# Shaping a Minibinder Against a PKD Domain-Containing Protein

The starting design is a helical minibinder of 78 residues that lies across several strands and a short loop of its target, a PKD domain-containing protein from unclassified Acidobacteriota. All structures and outcomes described here come from computation, not from measurement.

Target sequence, possibly a single domain of the protein: MTQSRGLRCTRAAAAAAIVSLGFAVDAQQPDARKPSVSLRATPPMGFSPLRVRTTVDIRDGSDDFADFYCPTIEWDWGDGTISENSGDCNPYEAGKSSIQRRFTAEHTYRMGGSYRVVFRMKQKSKLVGSATASVQVRSGAGEGFGR

Starting binder: MVDYIMMLLSQMDEFKEFYEKNKDTIYEKLSKYDNDIEGLLKVLRELLRKYSEYDEEEINDMIESMRQMLEAYLAENQ

Computed backbone of the complex, before any changes:
């Protein structure tokens, strides 16, 4: 437990390489201006067929974060289906453009299972943000099967 | 039935912080309605309205899903 604020033996090797390169240690930190991405599924559990509404919230960070401006968005529902939308927006202008901070989509799970929903934001096919949520679906009495 | 509801709430990621912060209050409010599904759902709806960011449509969907699960639980455990 009191090991080591003095792992100085690795300092000689790592510090020399790191200091001489300047940026090898200080890779661009996640910018405090990069917004966070969260996803929720409502309801997160129930009987099939289960209609789920997903809500993505983009919080904090810069209102004009370029990578999040007018993205292609994708929901991978975890059951073999994917939903995708692209925006049609005015050209980006730093300091003037605003990012969309809420996305929603609906999906119906027709079979029981444990599903992982993945939301992806893409700029020109490059992944720039993502979030996940879980949905637990029991085989439903409404489909003629119970318990 | 109250114990089943508490277990379901504890396993929902979206409610985890709500549950951990309020579980004694939730338990006390629900314990008055043993096996009274509609009473339990009324309390849950009130709590969701007061303590969550869900809109009314989301709350309705959650409540309907919970009703189905409670009805199935009651049928199994009569």
């Amino acid at each position: 437990m009191t090991q080591s604020r003095g792992l100085r033996c690795t300092r000689a090797a790592a510090a020399a390489a790191i200091v001489s390169l300047g940026f090898a240690v200080d890779a661009q930190q996640p910018d405090a201006r990069k917004p966070s991405v969260s996803l929720r599924a409502t309801p997160p559990m129930g009987f099939s067929p289960l209609r789920v509404r997903t809500t993505v919230d983009i919080r904090d960070g810069s209102d004009d974060f370029a990578d999040f401006y007018c993205p292609t968005i994708e929901w991978d529902w975890g059951d073999g289906t994917i939903s995708e939308n692209s925006g049609d927006c005015n050209p980006y202008e730093a300091g003037k453009s605003s990012i969309q901070r809420r996305f929603t989509a609906e999906h119906t799970y027709r079979m029981g299972g444990s599903y992982r929903v993945v939301f992806r934001m893409k700029q020109k096919s490059k992944l720039v943000g993502s979030a996940t949520a879980s949905v637990q679906v029991r085989s439903g009495a409404g489909e003629g099967f119970g318990r | 039935m109250v114990d089943y509801i508490m277990m379901l709430l504890s396993q929902m990621d979206e409610f985890k912080e709500f549950y951990e912060k309020n579980k004694d209050t939730i338990y006390e409010k629900l314990s008055k309605y043993d096996n009274d599904i509609e009473g339990l759902l009324k309390v849950l709806r009130e709590l969701l309205r007061k303590y969550s960011e869900y809109d009314e449509e989301e709350i309705n969907d959650m409540i309907e899903s919970m009703r189905q699960m409670l009805e199935a639980y009651l049928a199994e455990n009569q």

The binder's fourth helix supplies most of the interface. At one end, its E57 and E58 form salt bridges with target R53 and R40, respectively, and E58 hydrogen-bonds to target T42. Further along, binder M62 and S65 rest against target P43, and S65 hydrogen-bonds to the backbone of target M45. Binder M69 covers that methionine, while Q68 and A72 meet target F47. From outside this helix, binder M12, E14 and Y54 line the target stretch from R40 to M45, and binder E53 pairs with target R59.

Each trial makes substitutions in the best design so far, called the incumbent, and is judged against it.

## The fourth helix and the target's arginines

Trial 1, E57D + S65F, is predicted to be very harmful. No reliable pose emerges, so only the old contacts offer clues. Phenylalanine cannot make the serine's hydrogen bond to the target M45 backbone and may be too bulky beside target P43, while the shorter aspartate may struggle to reach target R53. The starting design stays.

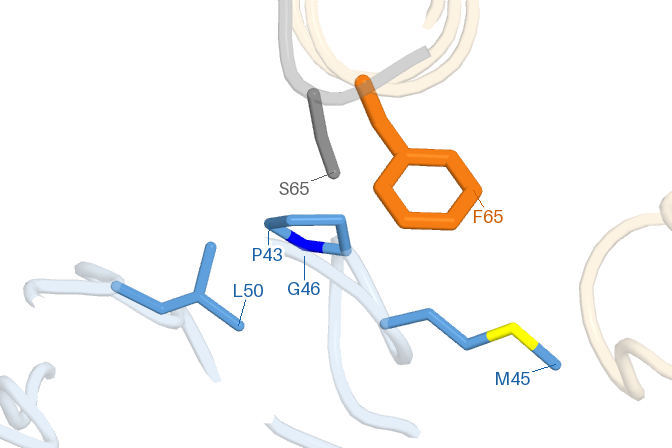
S65F beside target P43, M45 and G46, with the old side chain in gray, the new one in orange and target residues in blue. In every panel, a dashed line is a polar contact in that particular model; some don't hold up in repeat predictions, and the text doesn't count them.

Trial 2 introduces E14M + Y51S + E53I + D61E, a set predicted to be very helpful. Binder D61 only grazed the target, whereas the longer glutamate forms a salt bridge with target R53. Binder M14 keeps contact with target R40, I53 gives up the bridge to target R59, and position 51 remains without a steady contact. Elsewhere, binder D13 gains a hydrogen bond to the backbone of target S134. The new polar contacts may explain the gain, though no single substitution can be credited. All four are carried forward.

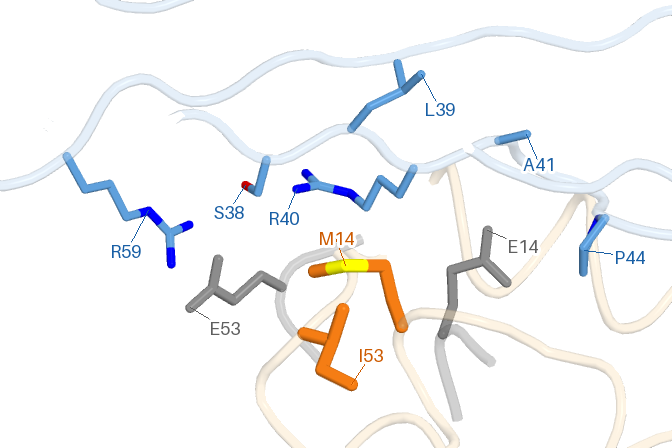
E14M and E53I, shown with target S38, R40, P44 and R59.

In trial 3, E58D + E61L is predicted to be strongly harmful. Binder D58 still pairs with target R40 and adds target R53, but L61 merely leans on R53 where glutamate formed a bridge. Farther away, hydrogen bonds from binder Y4 to target R138 and from binder D13 to the target S134 backbone disappear. Local charge pairing may come at the expense of the wider fit, and the incumbent stands.

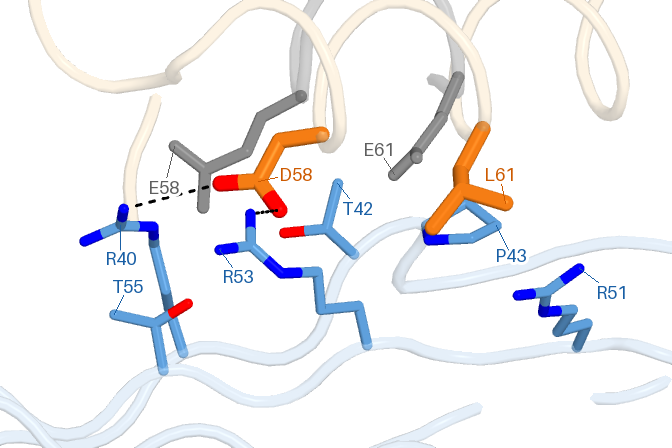
E58D and E61L near target R40, T42, P43 and R53.

## Around target M45 and the binder's flanking loops

Trial 4 combines M7K + Q11F + D13S + S52G and is predicted to do considerable harm. Binder F11 settles on target M45, but S13 loses the aspartate's hydrogen bonds to target S134. Binder positions 7 and 52 have no steady contact before or after. The whole pose shifts, taking binder L8 off target M45 and binder Y4 away from target R138. The new packing apparently fails to repay these losses, so the set is dropped.

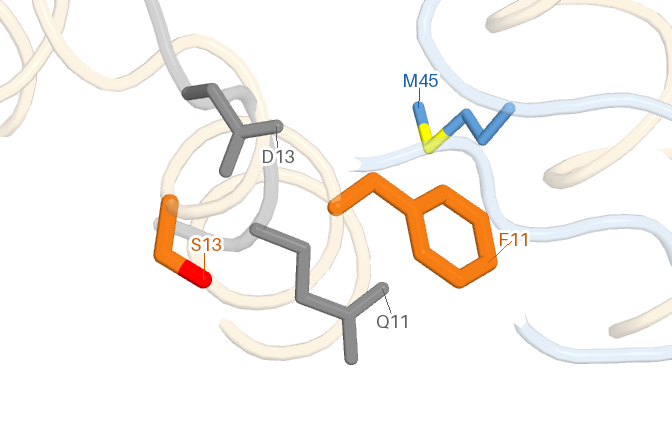
D13S and Q11F with target M45, the old binder laid onto the new pose.

The pair I53L + M69F, in trial 5, is predicted to be very harmful and is discarded. Binder L53 brushes target R40 as isoleucine did, and F69 touches the same target residues as methionine: M45, G46, F47 and R138. Binder Y54 leaves target T42 as binder E58 gains a hydrogen bond there. These contacts do not explain so large a loss, although a rigid ring might fit less well than flexible methionine.

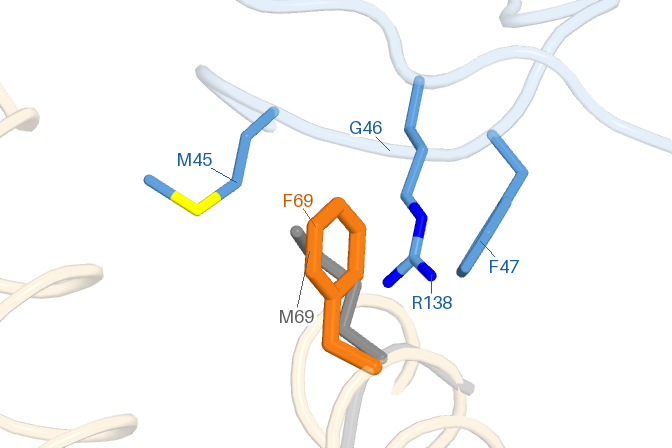
M69F among target M45, G46, F47 and R138.

Trial 6 makes D55W + E61T, which is predicted to be harmful. Binder position 55, previously without a steady partner, now lays a tryptophan against target R102. Binder T61 exchanges the salt bridge with target R53 for contact with target P43. The added packing seems too little to make up for the bridge, and neither substitution is kept.

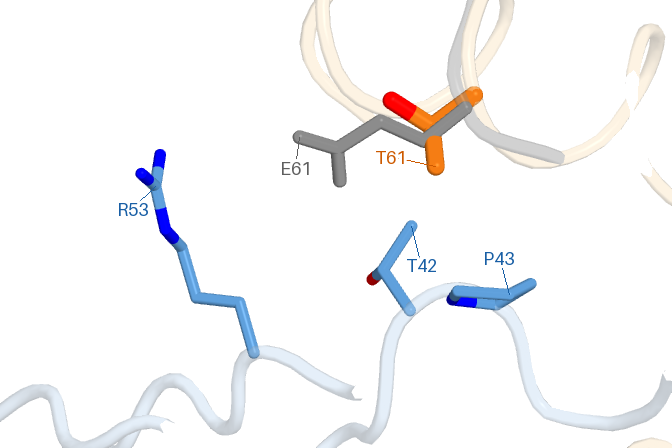
E61T beside target T42, P43 and R53.

## The S134 strand and the proline loop

For trial 7, D13L + I53F is predicted to be severely harmful. Binder L13 touches target A133, but its hydrocarbon side chain cannot reproduce the aspartate's hydrogen bonds to target S134. Binder F53, despite its size, still only skims target R40, and the bond from binder Y4 to target R138 is lost. Lost hydrogen bonding is a plausible cause. The incumbent is unchanged.

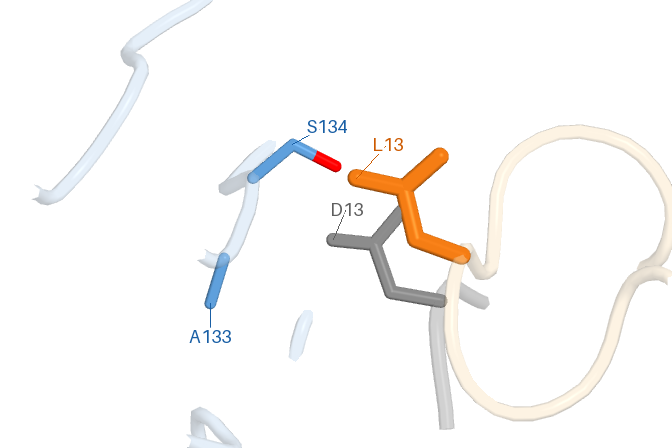
D13L next to target A133 and S134.

Trial 8 brings E61I + M62T, predicted to be helpful. Binder I61 gives up the bridge to target R53 and lies against target T42 and P43. Binder M62 used to cover those residues along with target P44, and the smaller threonine keeps only P44. The neighbors thus appear to share the surface, the smaller residue at 62 perhaps making room for the branched one at 61. Leucine and threonine at 61 appeared in losing designs with other partners, so removing the charge is evidently no guarantee. Both substitutions enter the incumbent.

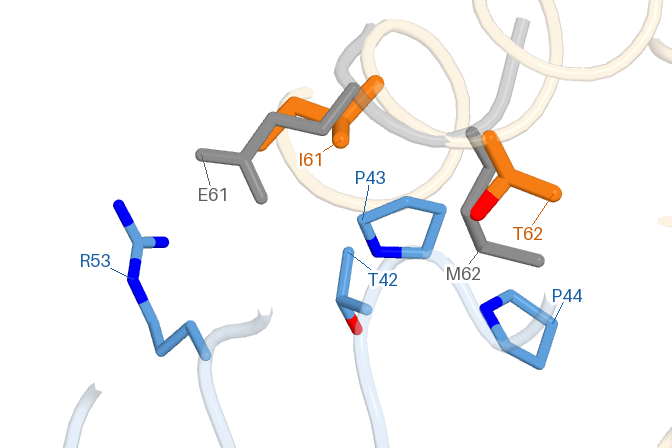
M62T and E61I, shown with target T42, P43, P44 and R53.

L8M + D13S, in trial 9, is predicted to be harmless, leaving the design about level. Binder M8 meets target M45 just as leucine did. Binder S13 loses the bond to the side chain of target S134 but, unlike in trial 4, holds on to its backbone. A small polar residue may therefore suffice when the pose is preserved. With no clear gain, the pair is not adopted.

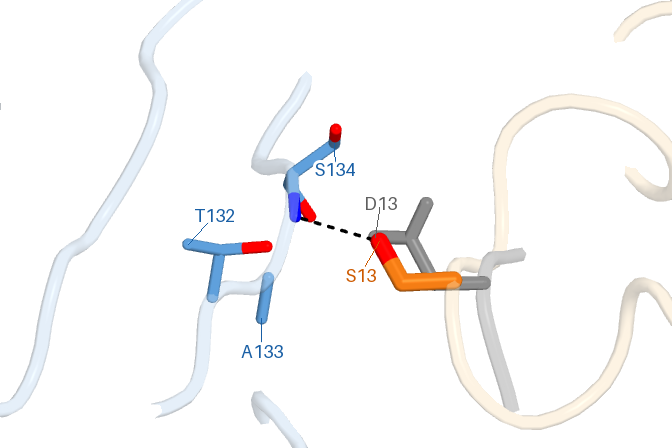
D13S alongside target T132, A133 and S134.

Trial 10 applies M12I + M14S, and the change is predicted to be helpful. Binder I12 retains the contacts with target P44 and M45, while S14 stays against target R40 and lets go of target S38. Binder D13 no longer packs against target S134 but keeps its hydrogen bonds. The contacts offer no clear explanation, though shorter side chains may have less freedom to lose on binding. This design becomes the incumbent.

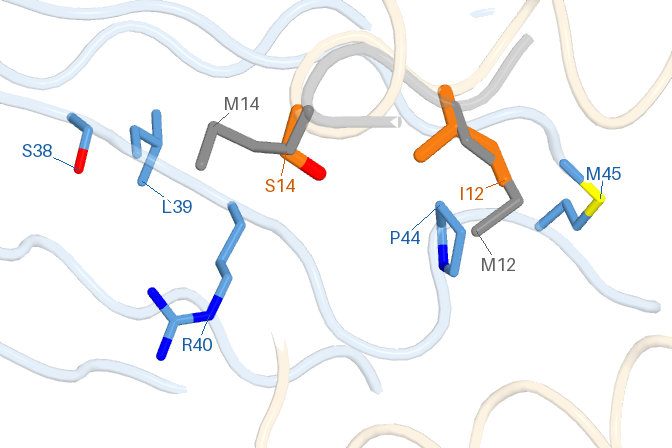
M12I and M14S near target S38, R40, P44 and M45.

## Along the target from R40 to F47

In trial 11, D13S + E58L is predicted to be highly harmful. Binder S13 preserves the aspartate's contacts, but L58 loses both the salt bridge to target R40 and the hydrogen bond to target T42, and simply rests against target T42 and R53. Binder Y54 also parts from target R40. Since D13S was tolerated in trial 9, suspicion falls mainly on the missing glutamate. The incumbent keeps both original residues.

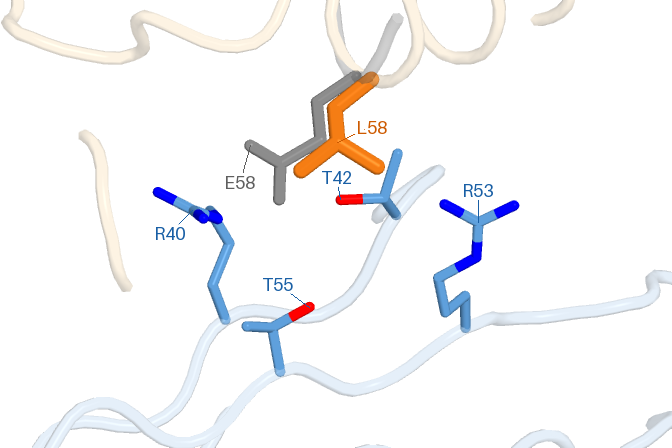
E58L among target R40, T42, R53 and T55.

Trial 12, M66F + Q68N, is predicted to be essentially neutral. Binder F66 makes fuller contact with target M45 than methionine did, and the shorter N68 still reaches target F47. These positions seem to allow some variation, unless opposing effects cancel. Extra contact does not by itself improve a design, and the incumbent remains.

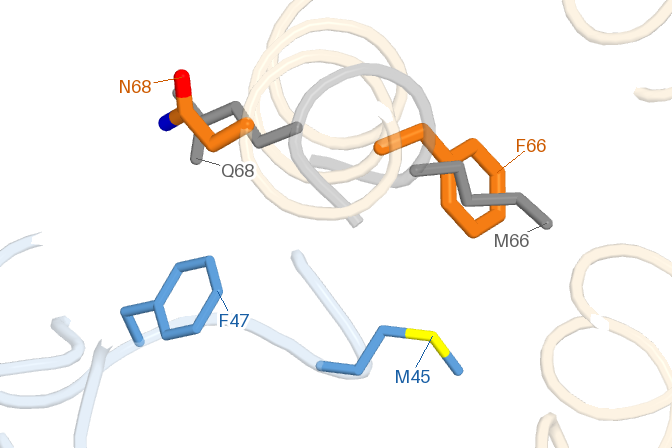
Q68N and M66F beside target M45 and F47.

## The charged flanks at target R138 and R40

Trial 13 tests Y4T + I53E, a pair predicted to be harmful. Binder T4 loses the tyrosine's hydrogen bond to target R138, probably for lack of reach. Binder E53 gains a salt bridge with target R40, and its neighbor Y54 finds new contacts at target A41 and P44. However, binder S14 leaves target R40, and binder D13 loses its bond to the target S134 side chain. The losses appear to outweigh the gains, and the pair is set aside.

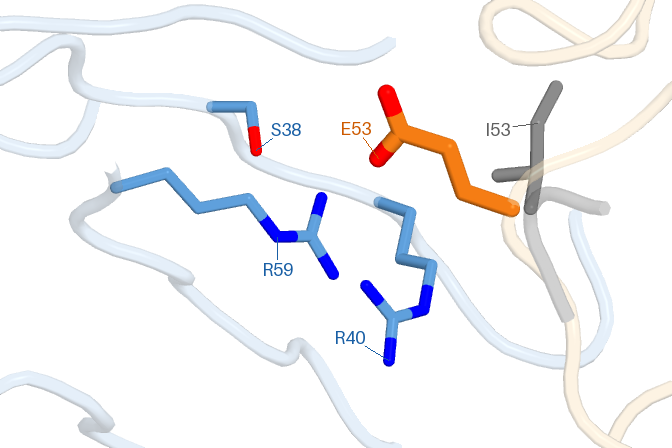
I53E, shown with target S38, R40 and R59.

With Q11E + D13Y + T62I + E76D, trial 14 is predicted to be harmful. Binder E11 acquires a salt bridge to target R138 as the shortened D76 loses one. Binder Y13 lies on target T132 and A133 without the aspartate's bonds to target S134, although the E11 backbone now bonds to that serine. Binder I62 spreads over target T42, P43 and P44. The relocated polar contacts may be poorer replacements, but the four effects cannot be separated. None is retained.

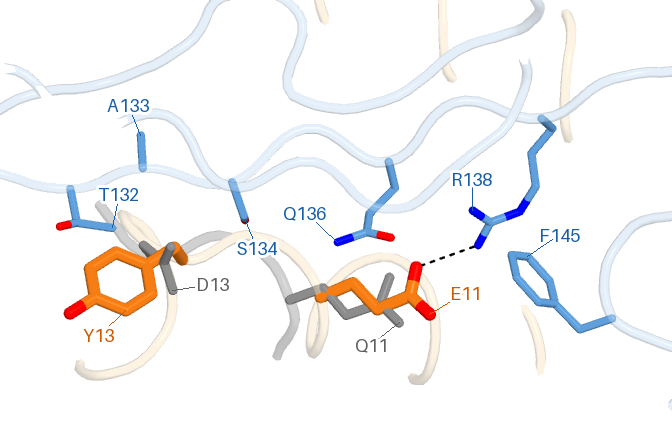
D13Y and Q11E near target T132, A133, S134, Q136 and R138.

## Across the binding face

Trial 15 makes Q11L + Y54H + E57D + I61F and is predicted to be very harmful. The variant cannot be placed on the target with any certainty. In the incumbent, binder Q11 meets target Q136, Y54 meets target R40, E57 pairs with target R53, and I61 covers target T42 and P43. A ring at 61 might crowd the loop, and E57D also featured in the unplaced variant of trial 1, but neither is isolated as the cause. The incumbent holds.

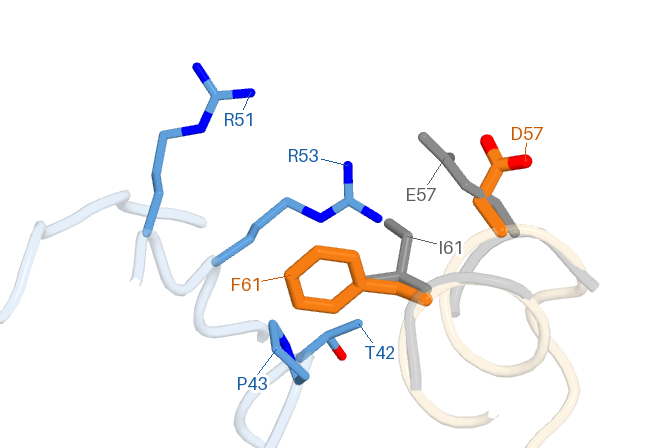
I61F and E57D with target T42, P43, R51 and R53, the variant laid onto the earlier design's pose.

In trial 16, I12W + E58D + M69N + E76W is predicted to do great harm, and the set is rejected. There is no dependable pose to inspect. The substitutions shorten the acid that paired with target R40, remove the one that paired with target R138, put a polar amide where methionine covered target M45 and F47, and add bulk beside target P44. Any of these could contribute.

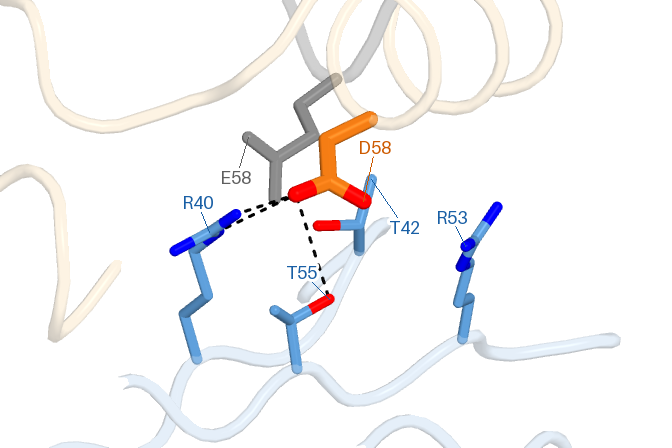
E58D, shown with target R40, T42, R53 and T55.

E58R + Q68P, in trial 17, is predicted to be strongly harmful. Binder R58 places a positive charge near target R40, where glutamate formed a salt bridge. Binder P68 still touches target F47, but proline lacks the backbone hydrogen that a regular helix needs. The pose shifts, and binder Y54 loses target R40. Repulsion and helix distortion are both plausible causes, and neither substitution is kept.

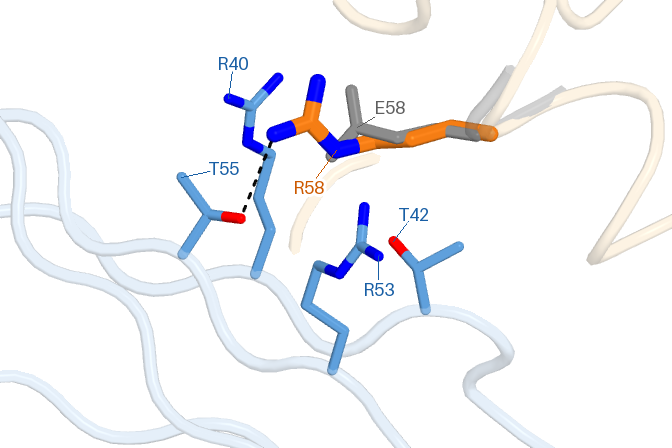
E58R near target R40, T42, R53 and T55.

Trial 18 introduces I5V + L8M + Q11S + E28R, which is predicted to be harmless but of no clear benefit. Binder positions 5 and 28 make no lasting target contact in either form, and M8 keeps the leucine's place on target M45. Binder S11 has only a glancing touch on target Q136, where glutamine packed, while binder M66 gains contact with target M45. The glutamine's packing seems dispensable in this setting. The incumbent stays.

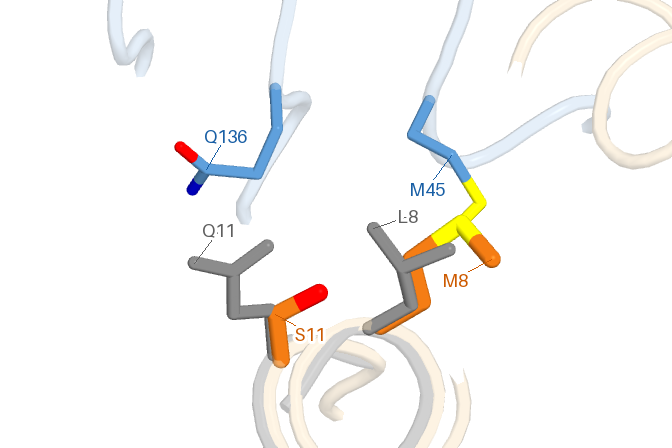
Q11S and L8M beside target M45 and Q136.

## The whole interface

The best design is the one from trial 10. It differs from the start by M12I + E14S + Y51S + E53I + D61I + M62T, is predicted to be far better, and has a confidently modelled interface.

Final binder: MVDYIMMLLSQIDSFKEFYEKNKDTIYEKLSKYDNDIEGLLKVLRELLRKSSIYDEEEINITIESMRQMLEAYLAENQ

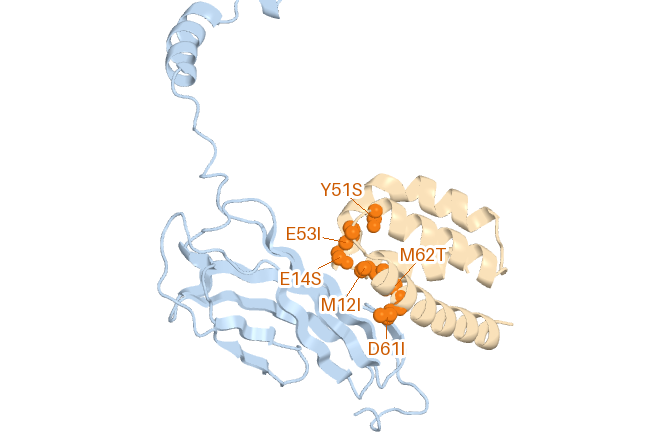
The final complex, with the target in pale blue, the binder in pale orange and side chains that differ from the start as orange spheres.

The predictions favor a binder that covers the target from T42 to F47 with compact or flexible side chains. Binder I12, I61, T62 and S65 fit around the target's prolines, S65 bonds to the target M45 backbone, and binder M69 spans target M45 to F47. Around this center, the favored contacts are polar. The best supported is glutamate at binder position 58, facing target R40 and T42, since every design with aspartate, leucine or arginine there fares far worse. The predictions also favor a small hydrogen-bonding residue at binder position 13 for target S134, glutamate at 57 for target R53, and binder Y4 and E76 for target R138.

They argue against large hydrophobic residues at binder position 13, aromatic rings at 12, 61, 65 or 69, and proline within the fourth helix, while positions 8 and 66 appear more forgiving. Because every trial changes several residues together, these preferences are inferences. Taken together, they favor refining the packing around the target's proline loop while preserving the polar contacts on either side.